# Substitutions in a minibinder against a Sphingomonadaceae toxin

The starting design was a helical minibinder of 93 residues that laid its second and third helices against a largely helical face of a Sphingomonadaceae toxin.

Target sequence, possibly one domain of the toxin: MPKIRLTVAARQDLIAIQDHGLEYFGLEAVRVHMQGFERIFALLRTHPAAGEARPDYGDGIRAFSHRPHRVLYHVGEQTILILRILHSAMDAPSALGRRP

Starting binder sequence: MTKKEVLKLFEELIAAIDDTLAKYSHQMTKKLRKNVESLDFNAKMQYRILKNADSDDPDDIKAYEQAAKKLIRIFDKLLPMLAEEIKTGAALQ

Binder helix 2 ran from the target's Leu27 and Glu28, past Met34 and Glu38, to Arg11. The following loop reached target Arg5, and helix 3 lay along target Val8, Ile15 and Leu22. All structures and binding outcomes here were computed, not measured. Each mutant was compared with the baseline, meaning the best design up to that point.

## 1. S38Y

Binder Ser38, in helix 2, sat against target Leu27 and Arg31. With tyrosine there, predicted binding was far weaker. No reliable complex emerged, probably because the ring needed more room than the site offered.

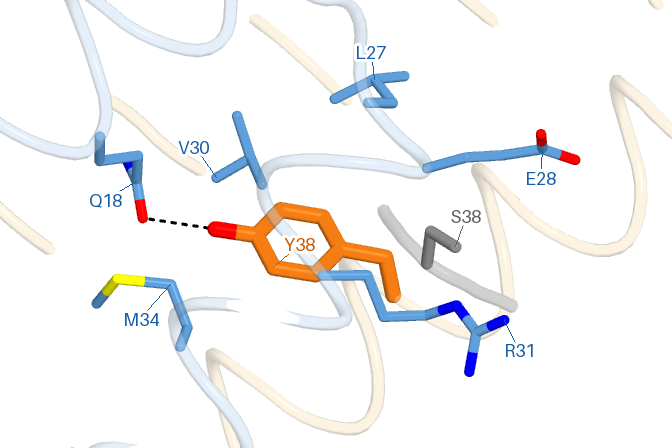
S38Y near target Leu27, Glu28 and Arg31, with the old side chain gray, the new one orange and target residues blue. Only one of the repeated predictions is pictured each time, with dashes for its possible hydrogen bonds; the text goes by what most predictions agree on, which may be fewer bonds.

## 2. S38N/Q46L

Two helix 2 residues changed: Ser38, against target Leu27 and Arg31, and Gln46, hydrogen-bonded to target Gln18. Predicted binding was about the same, and the baseline stayed. Asn38 added contact with target Glu28 and a hydrogen bond to Arg31, while Leu46 touched Gln18 without bonding to it. The gain and loss may have cancelled.

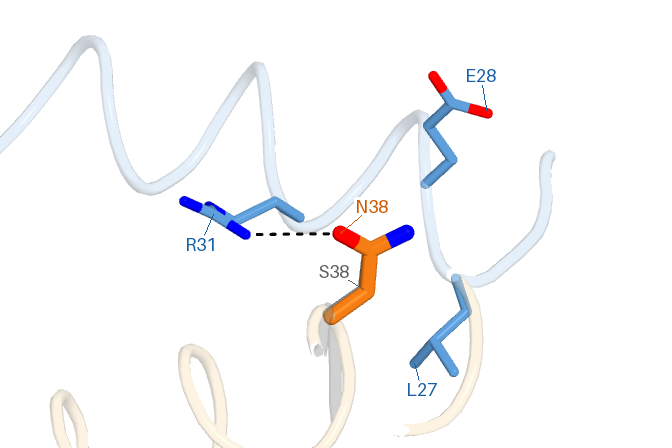
S38N beside target Leu27, Glu28 and Arg31.

## 3. Q46Y

Tyrosine replaced binder Gln46, the partner of target Gln18. The mutant had weaker predicted binding. Tyr46 hydrogen-bonded to target Gln18 and the Leu14 backbone and touched Ile15, but binder Leu39 and Ala53 lost their contacts with target Leu27 and Arg11. Fitting the ring may have disturbed both ends of the helix.

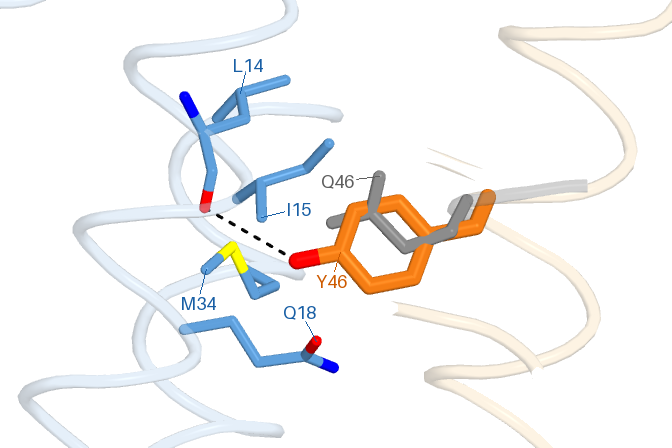
Q46Y among target Leu14, Ile15, Gln18 and Met34.

## 4. F41N

Binder Phe41, which spread from helix 2 over target Arg31, Met34, Gln35 and Glu38, became asparagine. Predicted binding turned much weaker, and the binder could not be placed with confidence. A small amide probably could not replace the ring's broad nonpolar surface.

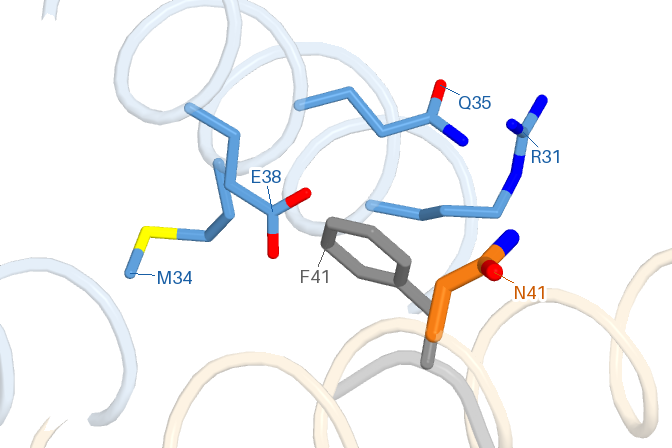
F41N facing target Arg31, Met34, Gln35 and Glu38.

## 5. K34Y/L39R

Before these substitutions in helix 2, Lys34 touched target Glu28 and Leu39 touched target Leu27. The pair gave far weaker predicted binding, with no dependable pose. Putting a charge where two leucines had met was a plausible cause, though neither change was tested alone.

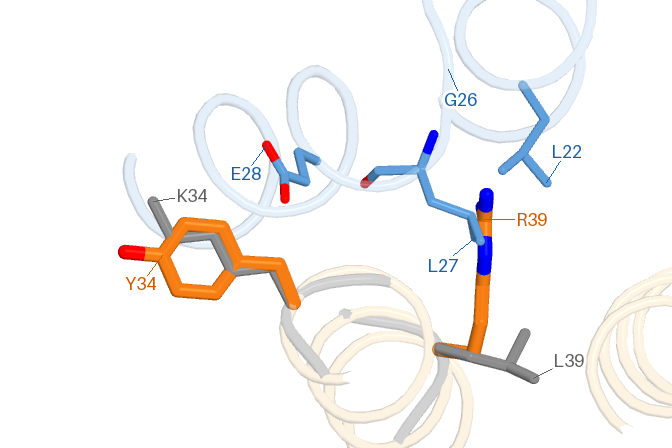
K34Y/L39R laid onto the baseline pose, near target Leu22, Leu27 and Glu28.

## 6. S38K/D60S

This mutant altered binder Ser38, next to target Leu27 and Arg31, and Asp60 of helix 3, which touched target Val8 and formed a salt bridge with Arg11. Binding was predicted to be much weaker, and the arrangement was uncertain. Lysine may have crowded or repelled Arg31, and serine could not supply the salt bridge.

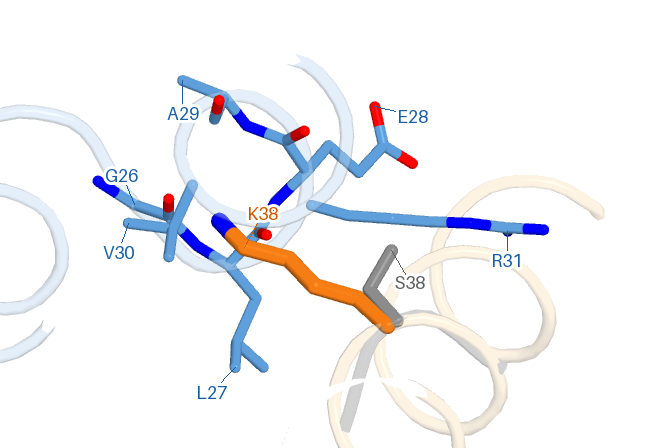
S38K overlaid on the baseline pose, beside target Leu27, Glu28 and Arg31.

## 7. K34M/F41Q

Methionine replaced binder Lys34, beside target Glu28, and glutamine replaced binder Phe41, on the patch around target Met34. Predicted binding was far weaker, with no convincing complex. As with F41N, trading the ring for an amide was a likely cause, although K34M could have contributed.

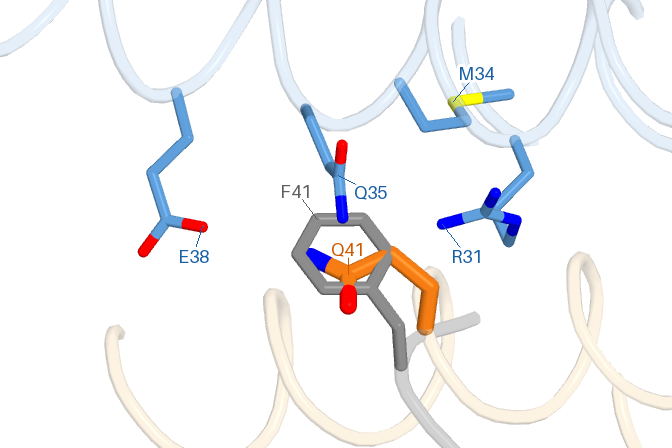
F41Q with target Arg31, Met34, Gln35 and Glu38.

## 8. R48H

Binder Arg48, in helix 2, formed a salt bridge with target Glu38. Histidine made predicted binding much weaker and left the pose unresolved. Being shorter and mostly neutral, it presumably could not maintain the charge pair.

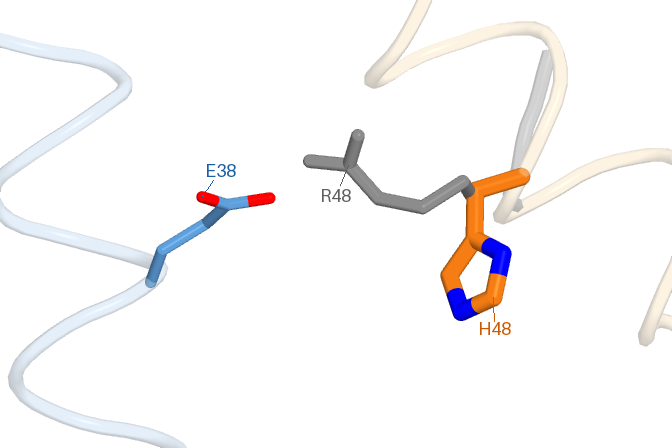
R48H placed on the baseline pose, opposite target Glu38.

## 9. N35V/A63M

Asn35 of helix 2 rested on target Leu27, while Ala63 of helix 3 only grazed target Ile15. Substituting both led to far weaker predicted binding. There was no trustworthy pose whose contacts could explain it, but valine's poor fit to helices and methionine's bulk were both possible causes.

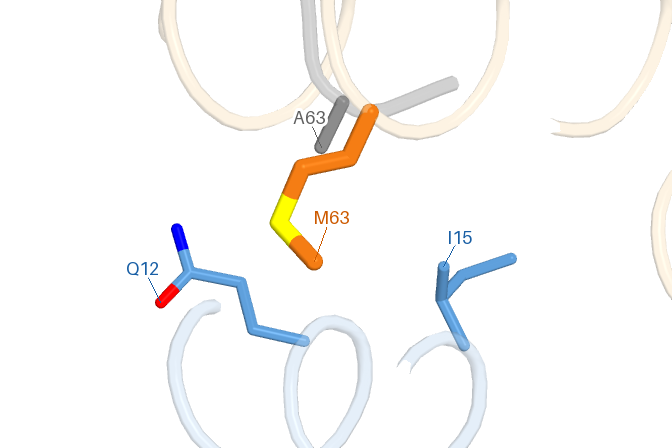
A63M near target Gln12 and Ile15.

## 10. K34I/I49N

These substitutions lay toward opposite ends of helix 2, where Lys34 met target Glu28 and Ile49 met target Arg11. Predicted binding was far stronger, and the mutant became the baseline. Ile34 still touched Glu28, Asn49 only brushed target Arg11 and Leu14, and binder Met45 gained contact with Leu14, while binder Phe41 left target Glu38. The helix may have settled differently, but these modest shifts explained neither the size of the gain nor which substitution produced it.

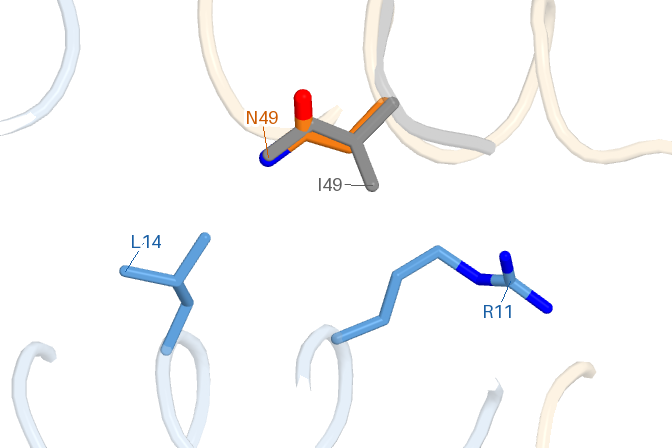
I49N beside target Arg11 and Leu14.

## 11. N42D/Q46Y

Binder Asn42, in the middle of helix 2, lay loosely near target residues including Leu27, Val30 and Arg31, and binder Gln46 bonded to target Gln18. Changing both made predicted binding far weaker than the new baseline's, and no reliable pose was found. Q46Y had already been unfavorable alone, and partly burying an aspartate may have added to the cost.

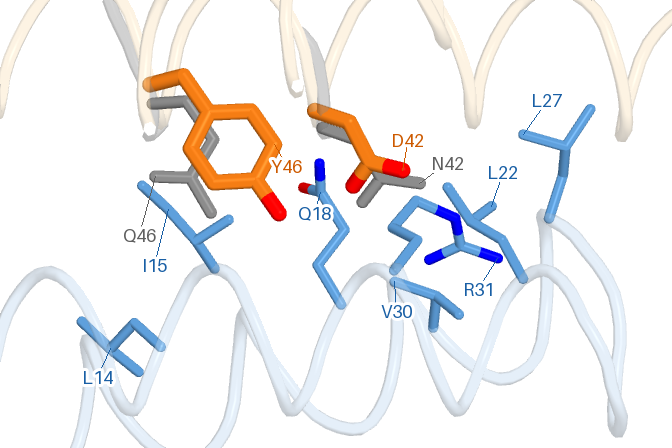
N42D/Q46Y laid onto the baseline pose, among target Gln18, Leu27, Val30 and Arg31.

## 12. D59P

Proline replaced Asp59, which sat early in helix 3 and scarcely reached target Gln12. The result was much weaker predicted binding. Pro59 stayed just as peripheral, but binder Asp60 lost target Val8 and its salt bridge to Arg11, and binder Tyr64 also lost Arg11. Proline probably reshaped the start of the helix, outweighing contacts gained along helix 2.

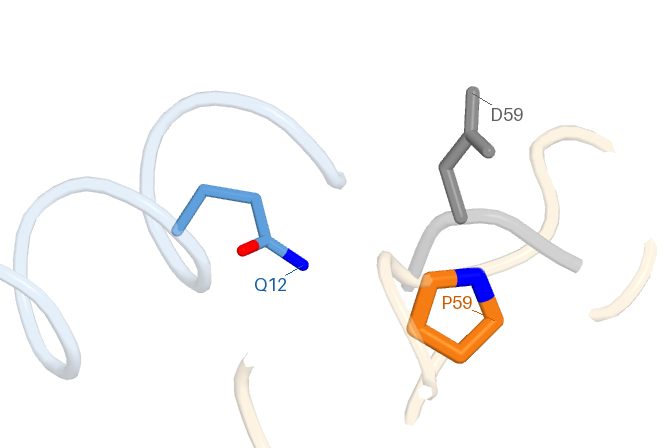
D59P next to target Gln12.

## 13. D60N

Binder Asp60, which touched target Val8 and paired with Arg11, became its neutral amide. Predicted binding came out far weaker. Asn60 kept the Val8 contact but lost the salt bridge, apparently offering nothing in its place.

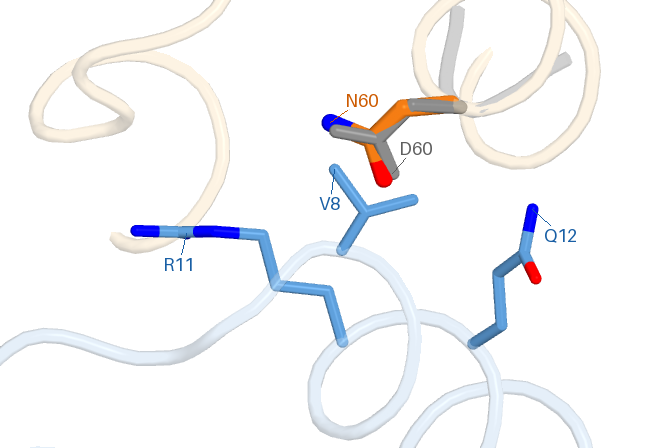
D60N with target Val8, Arg11 and Gln12.

## 14. D60M/Y64F

In helix 3, methionine replaced Asp60, the charged partner of target Arg11, and phenylalanine replaced Tyr64, which lay on target Arg11 and Ile15. Binding was predicted to be stronger, so both joined the baseline. Met60 lay against target Val8, Arg11 and Gln12, and Phe64 kept the ring's contacts. Binder Asn42 gained hydrogen bonds to the target backbone at Leu27 and Arg31, and the backbone of binder Asn49 gained one to Arg11. Wider packing may have compensated for the missing salt bridge, though the role of Y64F was not separated.

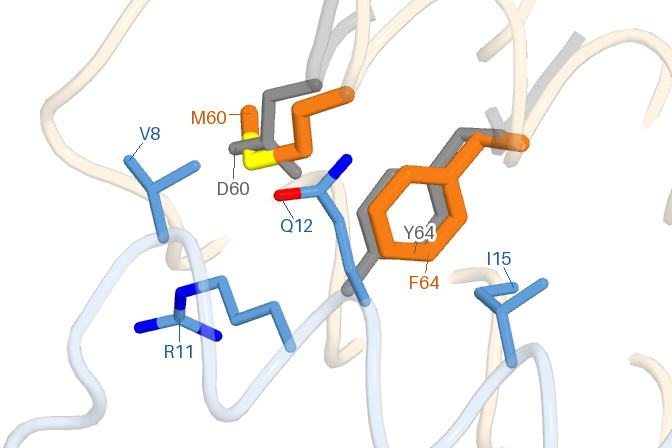
D60M/Y64F against target Val8, Arg11, Gln12 and Ile15.

## 15. N49F/F64V

Binder Asn49 now hydrogen-bonded to both the side chain and backbone of target Arg11, and binder Phe64 covered Arg11 and Ile15. With both replaced, predicted binding was much weaker. Phe49 reached target Leu14 and Met34 but held Arg11 only through its own backbone, and Val64 touched only Ile15. Binder Asn42 and Met45 lost contacts too. A looser hold on Arg11 was a likely reason.

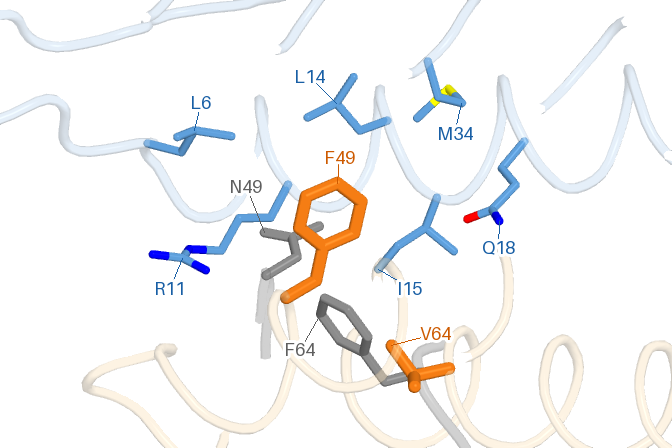
N49F/F64V near target Arg11, Leu14, Ile15 and Met34.

## 16. M45F

Binder Met45, in helix 2, lay against target Leu14, Met34 and Glu38. Phenylalanine gave stronger predicted binding and was carried into the baseline. It touched the same residues, while binder Gln46 gained a hydrogen bond to the target's Leu14 backbone. The rigid ring probably filled this largely nonpolar patch more fully.

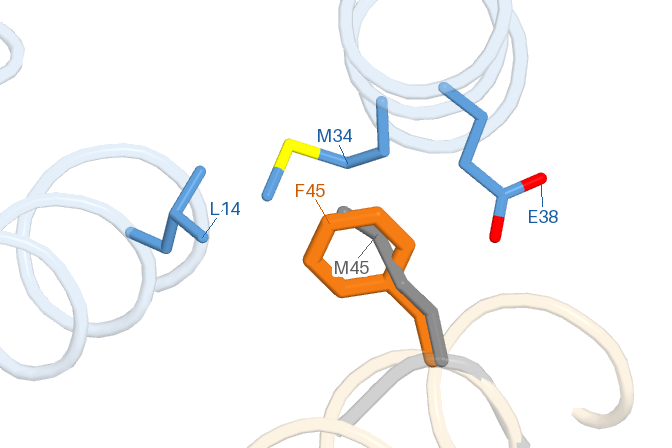
M45F among target Leu14, Met34 and Glu38.

## 17. N42H/F45N

Histidine replaced binder Asn42, bonded to the target backbone at Leu27 and Arg31, and asparagine replaced binder Phe45, on target Leu14, Met34 and Glu38. Predicted binding was far weaker. His42 kept the bond to Leu27 but not to Arg31, Asn45 hardly reached the target, and binder Gln46 and Asn49 lost bonds to the target backbone. Emptying the nonpolar patch probably mattered, although histidine may have shared the cost.

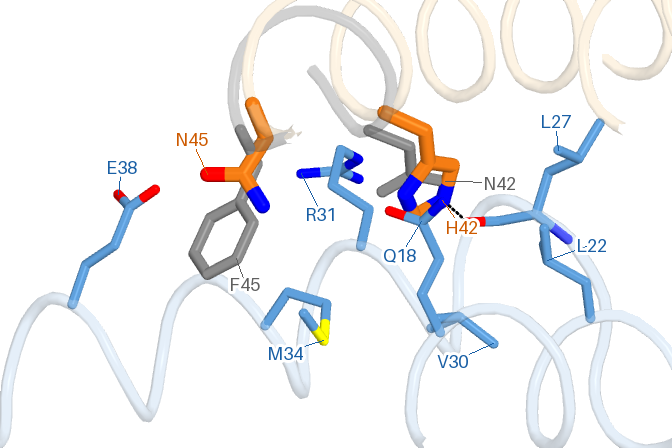
N42H/F45N near target Leu27, Arg31, Met34 and Glu38.

## The resulting design

Mutant 16, carrying K34I/M45F/I49N/D60M/Y64F, ranked best overall. Its interface was modelled with confidence, and its predicted binding was far stronger than the starting design's.

Final binder sequence: MTKKEVLKLFEELIAAIDDTLAKYSHQMTKKLRINVESLDFNAKFQYRNLKNADSDDPDMIKAFEQAAKKLIRIFDKLLPMLAEEIKTGAALQ

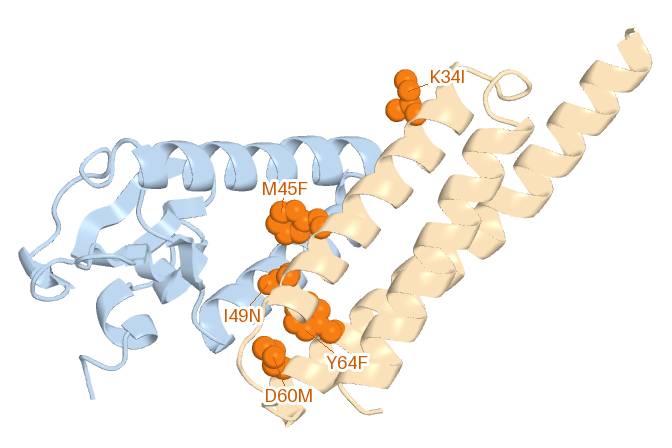
The whole final complex, with the target pale blue, the binder pale orange and side chains that differ from the start as orange spheres.

## What the target wants from a binder

The predictions favored aromatic rings at binder positions 41 and 45, around target Met34, and arginine at 48 to pair with target Glu38. Around this core, the best design used the amides of Asn42, Gln46 and Asn49 to hydrogen-bond to the target backbone. Binder position 38 appeared to need a compact side chain such as serine or asparagine.

Near target Arg11, binder position 60 did well with either a salt-bridging aspartate or, better, a well-packed methionine together with Phe64. Binder Ile34 and Asn49 were likewise favored as a pair.

The predictions argued against tyrosine at binder positions 38 and 46, amides at 41, histidine at 48, proline at 59 and asparagine at 60. Charges at 38, 39 or 42, asparagine at 45, and the pairs N35V/A63M and N49F/F64V also looked worth avoiding, though that evidence came only from double mutants.